# Tuning a nanobody against a DUF1330 protein

The target is a DUF1330 domain-containing protein from a Flavobacteriales bacterium. The site combines a helical stretch rich in charged side chains with more hydrophobic strands and loops.

Target sequence: MKAFGIFDVLSIHDEEGMARYREQVVPVVERFGGRYVAVGGPLEPVEGAERPTFPVIIEFPDMDCARAWYGSAEYAELKDLRHRSAHTQAYFLQAII

Starting nanobody: QVQLVESGGGLVRTGGSLRLSCAASGSGLEIAQFKWYRQAPGLQREWIATIDVYGTVTYASSVEGRFTGSRENEETVYLYLNNLEPEDTAVYYCEVILMNSYRGYWGQGTQVTVSS

Backbone model:
Amino acid sequence: MKAFGIFDVLSIHDEEGMARYREQVVPVVERFGGRYVAVGGPLEPVEGAERPTFPVIIEFPDMDCARAWYGSAEYAELKDLRHRSAHTQAYFLQAII
Amino acid sequence: QVQLVESGGGLVRTGGSLRLSCAASGSGLEIAQFKWYRQAPGLQREWIATIDVYGTVTYASSVEGRFTGSRENEETVYLYLNNLEPEDTAVYYCEVILMNSYRGYWGQGTQVTVSS
């Protein structure tokens, strides 16, 4: 039913690029029904040696909305800007409800 | 809605010091990250420092050792500028990033001018 975009911002090498990204990305995510539900923490490790660096979680109404956002013309330039500005990892996660 | 006001800029001689302030107002500031930038005439805006949600401060190499960032409370951060040189002349800007929405907000900037 719901879907999550799970991102981790591992490092930022162009802080200005990420600032421009932040200025513009939220309305684009919202246009596709997404909303930010976690940004960076605070993070409390509870077990394991590996942990995210700067996790970001975006909730979408369904997987189709998540895919539509990520592949949209509206996001394309911002996606490129993020890729040029930071090293990130991401996947979509299907919720069970 | 968050508003930021930078202050504390001014004219100082080479080798002088200033304290810049960034005061934020609005909701969501209890979990926020602050960043300092500067922009000299004709140049691109340059990142200077980040004060993260844990209170850890990181610096650009150009100012490390001379500038110190600190967080007084959820709404106010400082940037202490020491050993100022003419090349530090710029408008200094603060950005606050709300961790509950990922939205960034900017102040109007405060002018720092370093004379010989």
């Amino acid at each position: 039913m719901k879907a999550f975009g799970i991102f981790d911002v591992l490092s930022i090498h162009d802080e200005e690029g990420m600032a421009r990204y932040r200025e513009q990305v939220v309305p684009v995510v919202e246009r596709f029904g997404g909303r930010y539900v976690a940004v960076g923490g605070p993070l409390e490790p509870v077990e394991g040696a590996e942990r995210p660096t700067f996790p970001v979680i975006i909730e979408f109404p369904d997987m189709d909305c998540a895919r539509a956002w990520y592949g949209s013309a509206e996001y394309a330039e911002l996606k490129d800007l993020r890729h040029r500005s930071a090293h990130t990892q991401a996947y979509f996660l299907q919720a069970i409800i | 809605q968050v508003q930021l006001v930078e202050s504390g800029g001014g004219l100082v001689r080479t080798g002088g010091s200033l304290r810049l302030s960034c005061a934020a107002s609005g909701s969501g500031l209890e979990i926020a990250q602050f960043k300092w930038y500067r922009q000299a005439p004709g140049l691109q805006r340059e990142w200077i420092a980040t004060i993260d949600v844990y209170g850890t401060v990181t610096y650009a190499s150009s100012v490390e050792g001379r500038f110190t960032g600190s967080r007084e409370n959820e709404e106010t951060v400082y940037l202490y500028l020491n050993n100022l040189e003419p090349e530090d002349t710029a408008v200094y800007y603060c950005e606050v990033i709300l961790m509950n929405s990922y939205r960034g907000y900017w102040g109007q900037g405060t002018q720092v001018t370093v004379s010989s």

The structures and binding effects here may be plausible, but all are computed rather than measured. Numbering is sequential along each chain. Each trial makes replacements in the binder and is compared with the baseline, the best design so far.

## Trial 1: I97L+N100G

Does I97L+N100G strengthen binding?

Prediction: No, binding gets far weaker.

In the binder's CDR3 loop, I97 rests against target R22 and N100 grazes target Y36. The variant cannot be placed reliably, so its contacts offer no explanation.

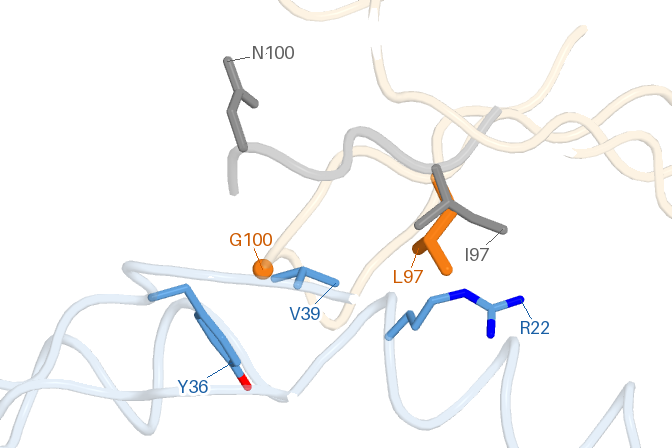
I97L+N100G overlaid on the earlier pose, with old side chains gray, new ones orange, and target R22, Y36 and V39 blue. Each close-up shows one of several predicted models, with close polar atoms joined by dashes; the discussion ignores those that don't recur across predictions.

## Trial 2: I31Y+M99A

Is it fair to say I31Y+M99A outperforms the baseline?

Prediction: Yes, it binds better.

In CDR1, Y31 keeps isoleucine's contact with target P42, and aromatic rings generally sit well on proline. M99 lies against target V39 and F54, whereas A99 only skims target A38, V39 and G41. Binder R103 also loses its salt bridge to target E30. Either replacement could supply the gain, and both carry forward.

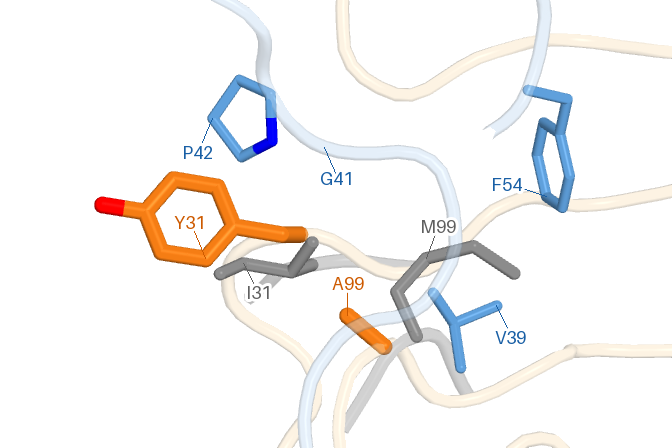
I31Y+M99A beside target V39, G41, P42 and F54.

## Trial 3: E95D

Should we expect E95D to change binding?

Prediction: Yes, much for the worse.

Both CDR3 acids form a salt bridge with target R22. However, framework R45 loses its packing and salt bridge with target E16, even as binder R103 regains target E30. The shorter aspartate may shift the binder to reach its partner.

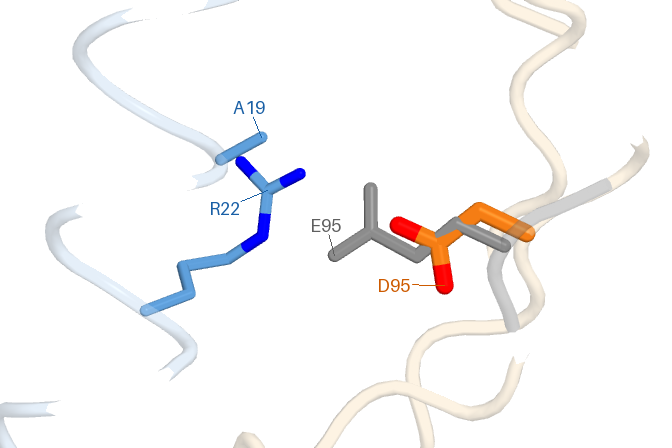
E95D beside target A19 and R22.

## Trial 4: I97F+A99L

In brief, what is the binding consequence of I97F+A99L?

Prediction: Steep decline.

Both replacements add bulk to CDR3, one against target R22 and the other beside target V39. Crowding is possible, but no dependable bound structure emerges to show it.

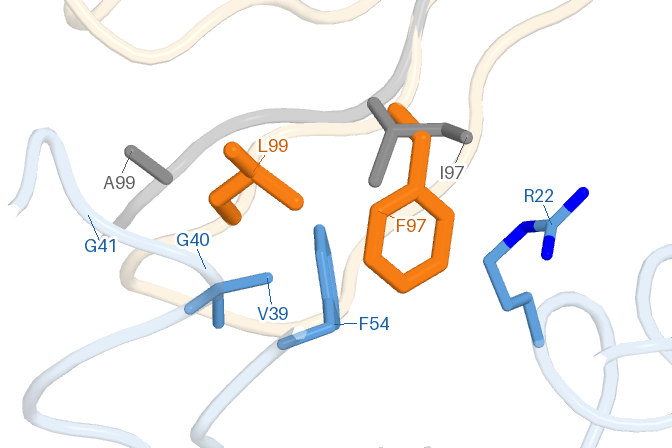
I97F+A99L overlaid on the earlier pose, near target R22, V39, G41 and F54.

## Trial 5: R103F

Does R103F strengthen binding?

Prediction: No, it weakens binding sharply.

R103 in CDR3 only brushes target V26, and phenylalanine finds no lasting contact. Binder N100 gains hydrogen bonds to the target backbone, but R45 lets go of target E16 and CDR2's Y54 lifts off target P42. The damage appears indirect.

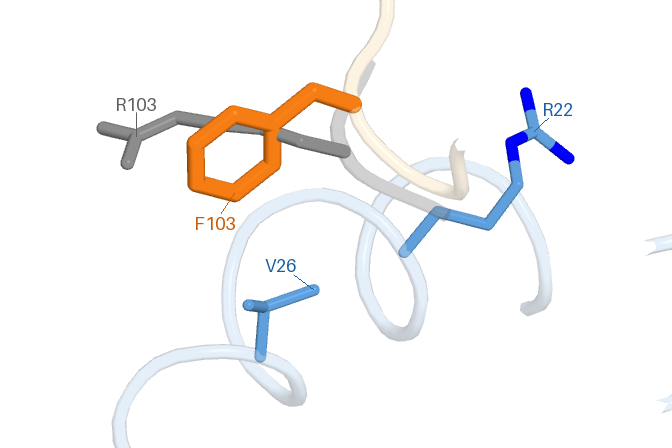
R103F beside target R22 and V26.

## Trial 6: S101D

Does S101D outperform the baseline?

Prediction: Yes, it binds better.

This CDR3 serine lightly touches target V26 and Y36, and aspartate is similarly peripheral, near target V26 and V39. Framework W47 gains a backbone hydrogen bond to target E16, though the local contacts do not explain the improvement. D101 joins the baseline.

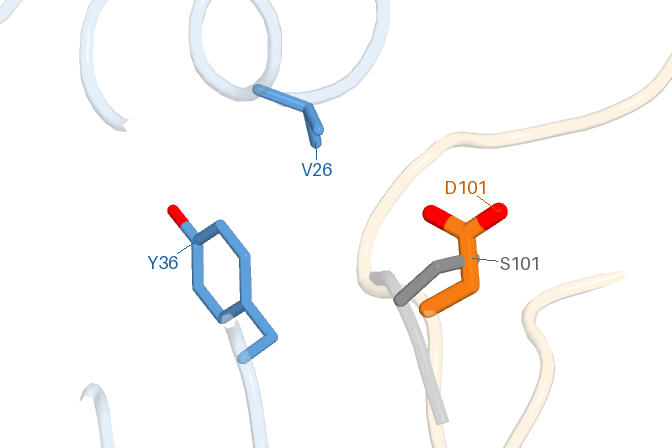
S101D beside target V26 and Y36.

## Trial 7: I97L+D101S

Will I97L+D101S leave binding intact or change it?

Prediction: Change it, much for the worse.

L97 still lies against target R22, while S101 grazes target V39. Elsewhere, the baseline's backbone hydrogen bond between A99 and target V39 disappears, as does the packing of Y54 on target P42 and W106 on target A19. Leucine's different branching may unsettle the fit, but this trial also undoes S101D.

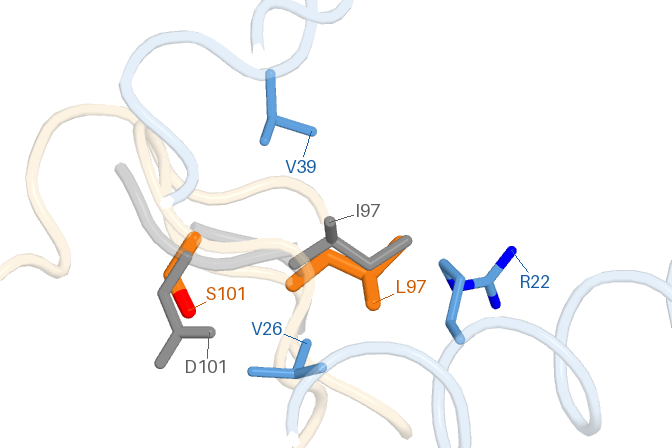
I97L+D101S beside target R22, V26 and V39.

## Trial 8: T50Y+E95Y

What sums up the effect of T50Y+E95Y on binding?

Prediction: A large decline.

Tyrosine cannot reproduce E95's salt bridge with target R22, and the other ring adds bulk where CDR2's T50 skims target E15. Without a credible pose, both remain suspects.

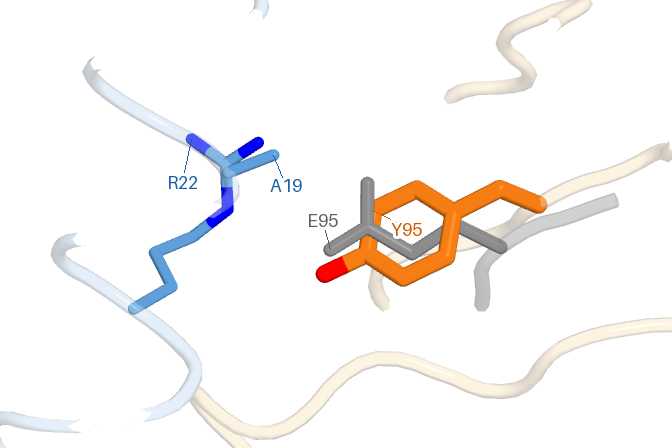
E95Y beside target A19 and R22.

## Trial 9: A99P+G104Y

Does A99P+G104Y tighten binding?

Prediction: No, binding becomes much weaker.

Proline lacks the backbone NH that A99 may use to bond with target V39. Tyrosine replaces a flexible CDR3 glycine close to target R22. Either could disturb the loop, but the variant's placement is uncertain.

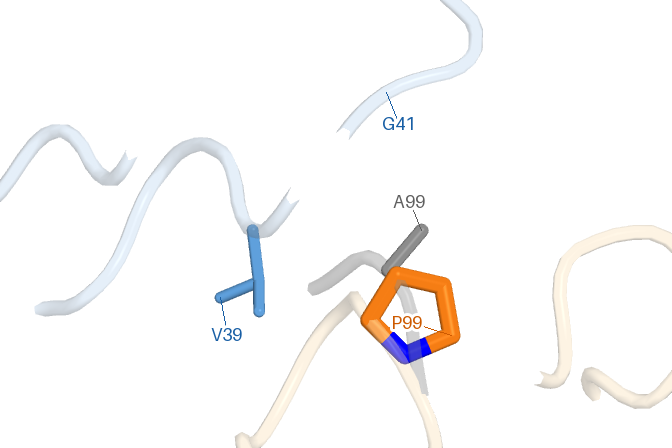
A99P beside target V39 and G41.

## Trial 10: Y54L+A99F

Can we say Y54L+A99F beats the baseline?

Prediction: No, it underperforms.

Binder Y54 rests on target P42 and hydrogen-bonds to the backbone of target L43, while leucine holds neither contact. F99 trades the backbone bond with target V39 for glancing contacts. Both losses plausibly matter, despite new packing between binder Y102 and target V56.

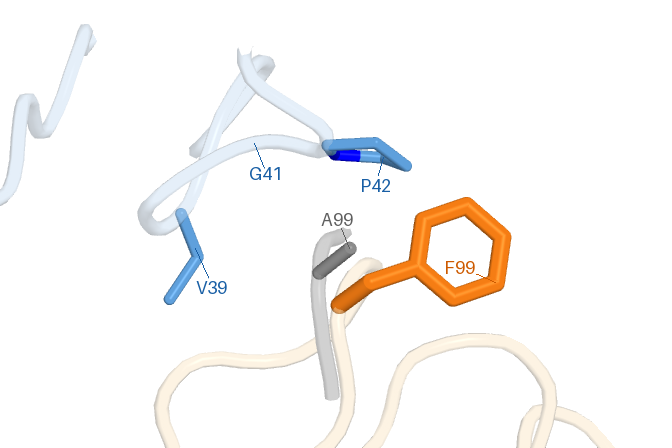
A99F beside target V39, G41 and P42.

## Trial 11: K35Y+D101L

Should we expect K35Y+D101L to alter binding?

Prediction: Yes, greatly for the worse.

K35 in CDR1 forms a salt bridge with target E15 and lies along target R22 despite their like charges. Tyrosine removes that repulsion but sacrifices the bridge. No reliable complex emerges, and the contribution of L101 is unknown.

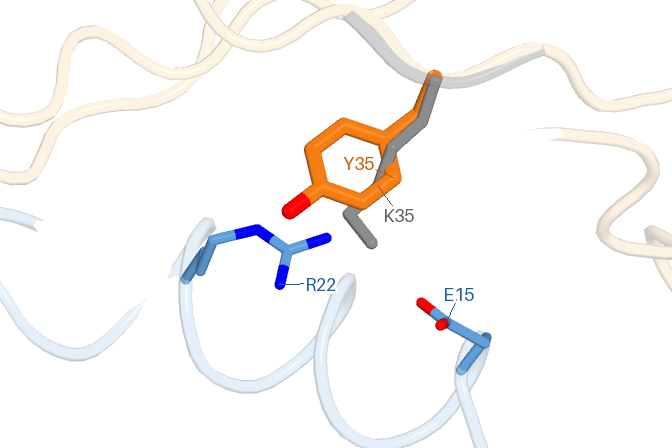
K35Y overlaid on the earlier pose, near target E15 and R22.

## Trial 12: Y54H

What does Y54H mean for binding?

Prediction: Decline.

Histidine keeps neither tyrosine's packing on target P42 nor its hydrogen bond to target L43. This lone replacement suggests that a polar ring is not enough, and that tyrosine's reach matters.

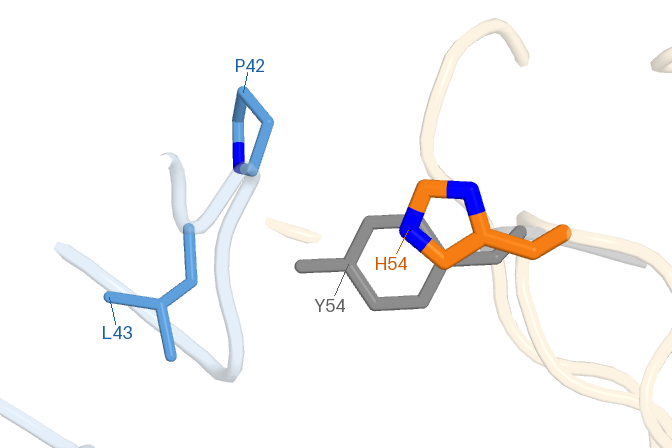
Y54H beside target P42 and L43.

## Trial 13: Y54F+Y102D

Does Y54F+Y102D strengthen binding?

Prediction: No, binding is far weaker.

CDR3's Y102 nestles among target Y21, R22, V25, Y36 and V39. Aspartate would put a charge into this largely hydrophobic patch, while Y54F removes the hydroxyl available to target L43. Both look costly, though the variant has no trustworthy pose.

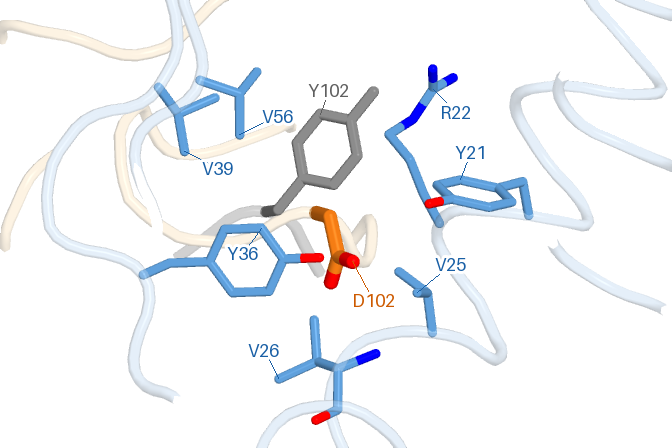
Y102D overlaid on the earlier pose, among target Y21, R22, V25, Y36 and V39.

## Trial 14: E95Q+A99T

Does E95Q+A99T outperform the baseline?

Prediction: No, it falls far short.

Q95 reduces the salt bridge with target R22 to a hydrogen bond. T99 keeps the backbone bond to target V39 and adds packing on target G41, but binder Y54 and W106 lose their packing. The missing charge is a plausible cause, though it is not tested alone.

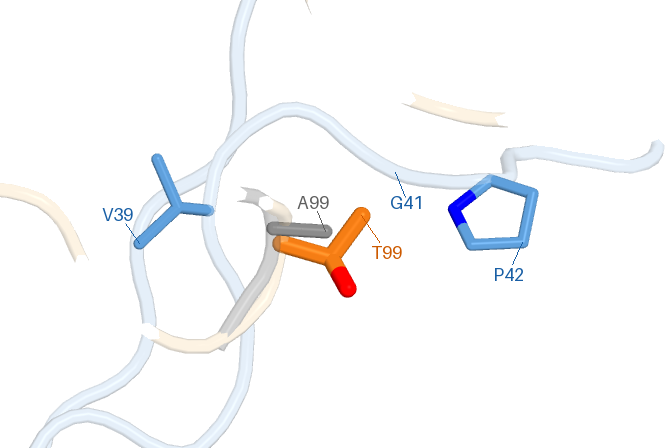
A99T beside target V39, G41 and P42.

## Trial 15: N100G+Y102F

Will N100G+Y102F leave binding intact?

Prediction: No, it changes much for the worse.

F102 meets the same target residues as tyrosine, while G100 loses a light touch on target Y36. Elsewhere, K35 stops packing against target R22, and Y54 against target P42. The missing hydroxyl or a looser loop could be responsible.

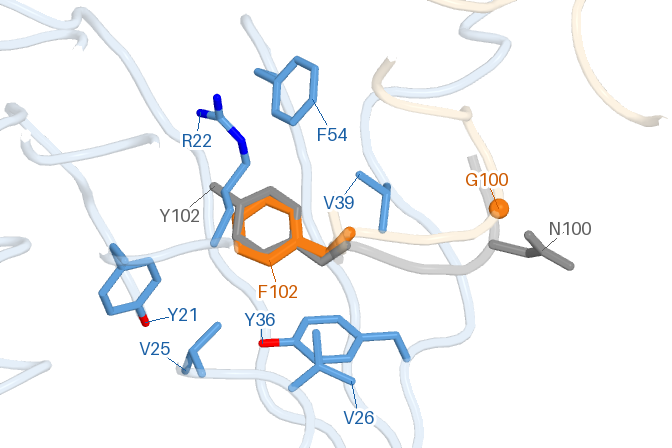
N100G+Y102F among target Y21, R22, V25, Y36 and V39.

## Trial 16: L29I+D101I

What does L29I+D101I mean for binding?

Prediction: Improvement.

Where aspartate only skims the surface, I101 settles against target V26 and Y36, hydrophobic partners that suit it. Neighboring Y102 gains target M18 and F54. CDR1 position 29 makes no stable contact before or after, so I101 is the likelier contributor, though it is not isolated. Both carry forward.

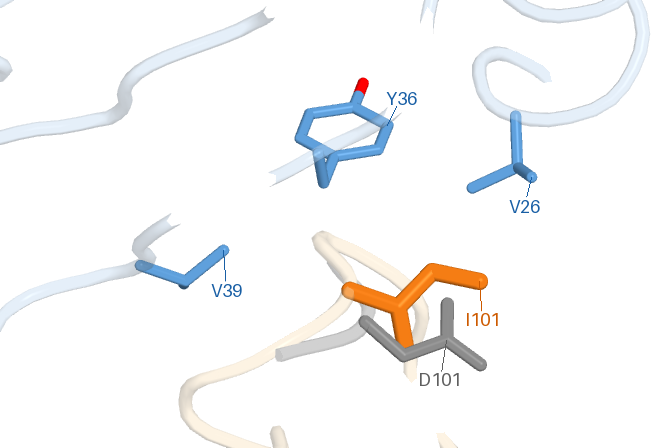
D101I beside target V26, Y36 and V39.

## Trial 17: I101E

Does I101E strengthen binding?

Prediction: No, binding drops sharply.

Glutamate gives up the packing on target V26 and Y36 and merely brushes target V39. Y102 loses target M18 and F54, and R45 loses its salt bridge to target E16. Since aspartate beats serine here, lost packing seems a better explanation than charge alone.

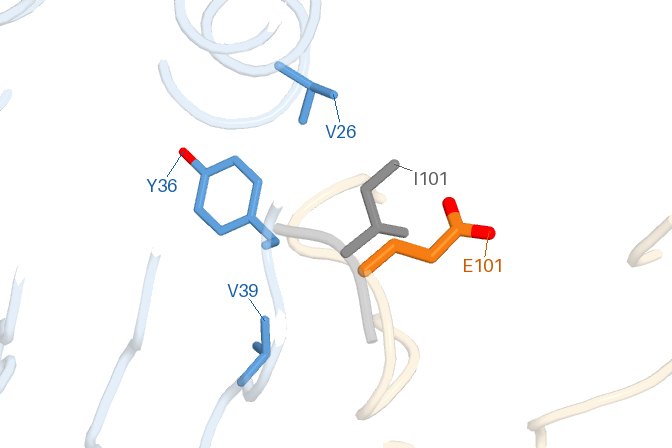
I101E beside target V26, Y36 and V39.

## Trial 18: A99L

Is it fair to say A99L outperforms the baseline?

Prediction: No, it underperforms by a wide margin.

A99 bonds backbone to backbone with target V39, whereas the leucine variant has no convincing pose. Leucine may obstruct that close approach. Size alone is unlikely to explain it, because designs with methionine or phenylalanine here still find a pose.

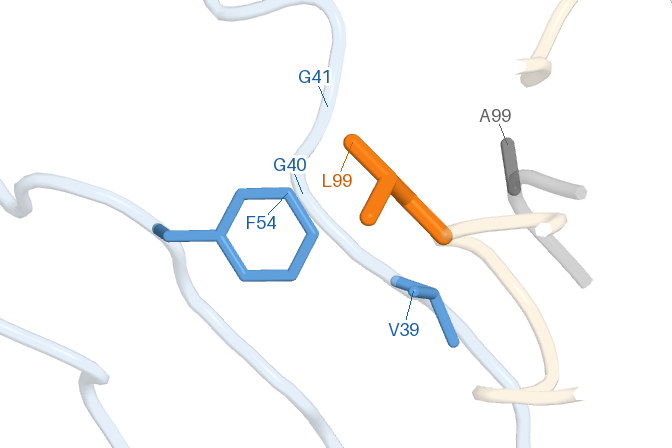
A99L overlaid on the earlier pose, near target V39, G40, G41 and F54.

## The resulting design

The best design comes from trial 16 and carries L29I+I31Y+M99A+S101I relative to the start. It is predicted to bind far better than the starting nanobody, with a confidently modelled interface.

Final sequence: QVQLVESGGGLVRTGGSLRLSCAASGSGIEYAQFKWYRQAPGLQREWIATIDVYGTVTYASSVEGRFTGSRENEETVYLYLNNLEPEDTAVYYCEVILANIYRGYWGQGTQVTVSS

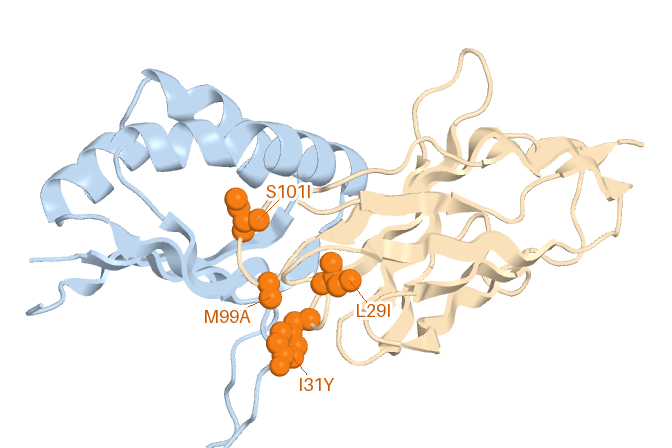
The final complex, with the target pale blue, the binder pale orange, and side chains that differ from the start as orange spheres.

## What this target wants from a binder

Along the helical stretch, the predictions favor complementary charges: binder K35 for target E15, R45 for target E16 and E23, and E95 for target R22, where even aspartate fares poorly. Packing surrounds these pairs, with I97 on target R22, W47 on target E15, and Y37 and W106 on target A19.

Toward the strands, they favor Y102 in the hydrophobic patch, isoleucine at 101 against target V26 and Y36, and a compact alanine at 99 whose backbone pairs with target V39. Binder tyrosines 31 and 54 cover target P42, the latter also reaching the backbone of target L43.

Single replacements argue against leucine at 99, glutamate at 101, histidine at 54 and phenylalanine at 103, even though R103 hardly meets the target. Changes at binder positions 35, 97 and 102 also look risky, although that evidence comes only from paired replacements.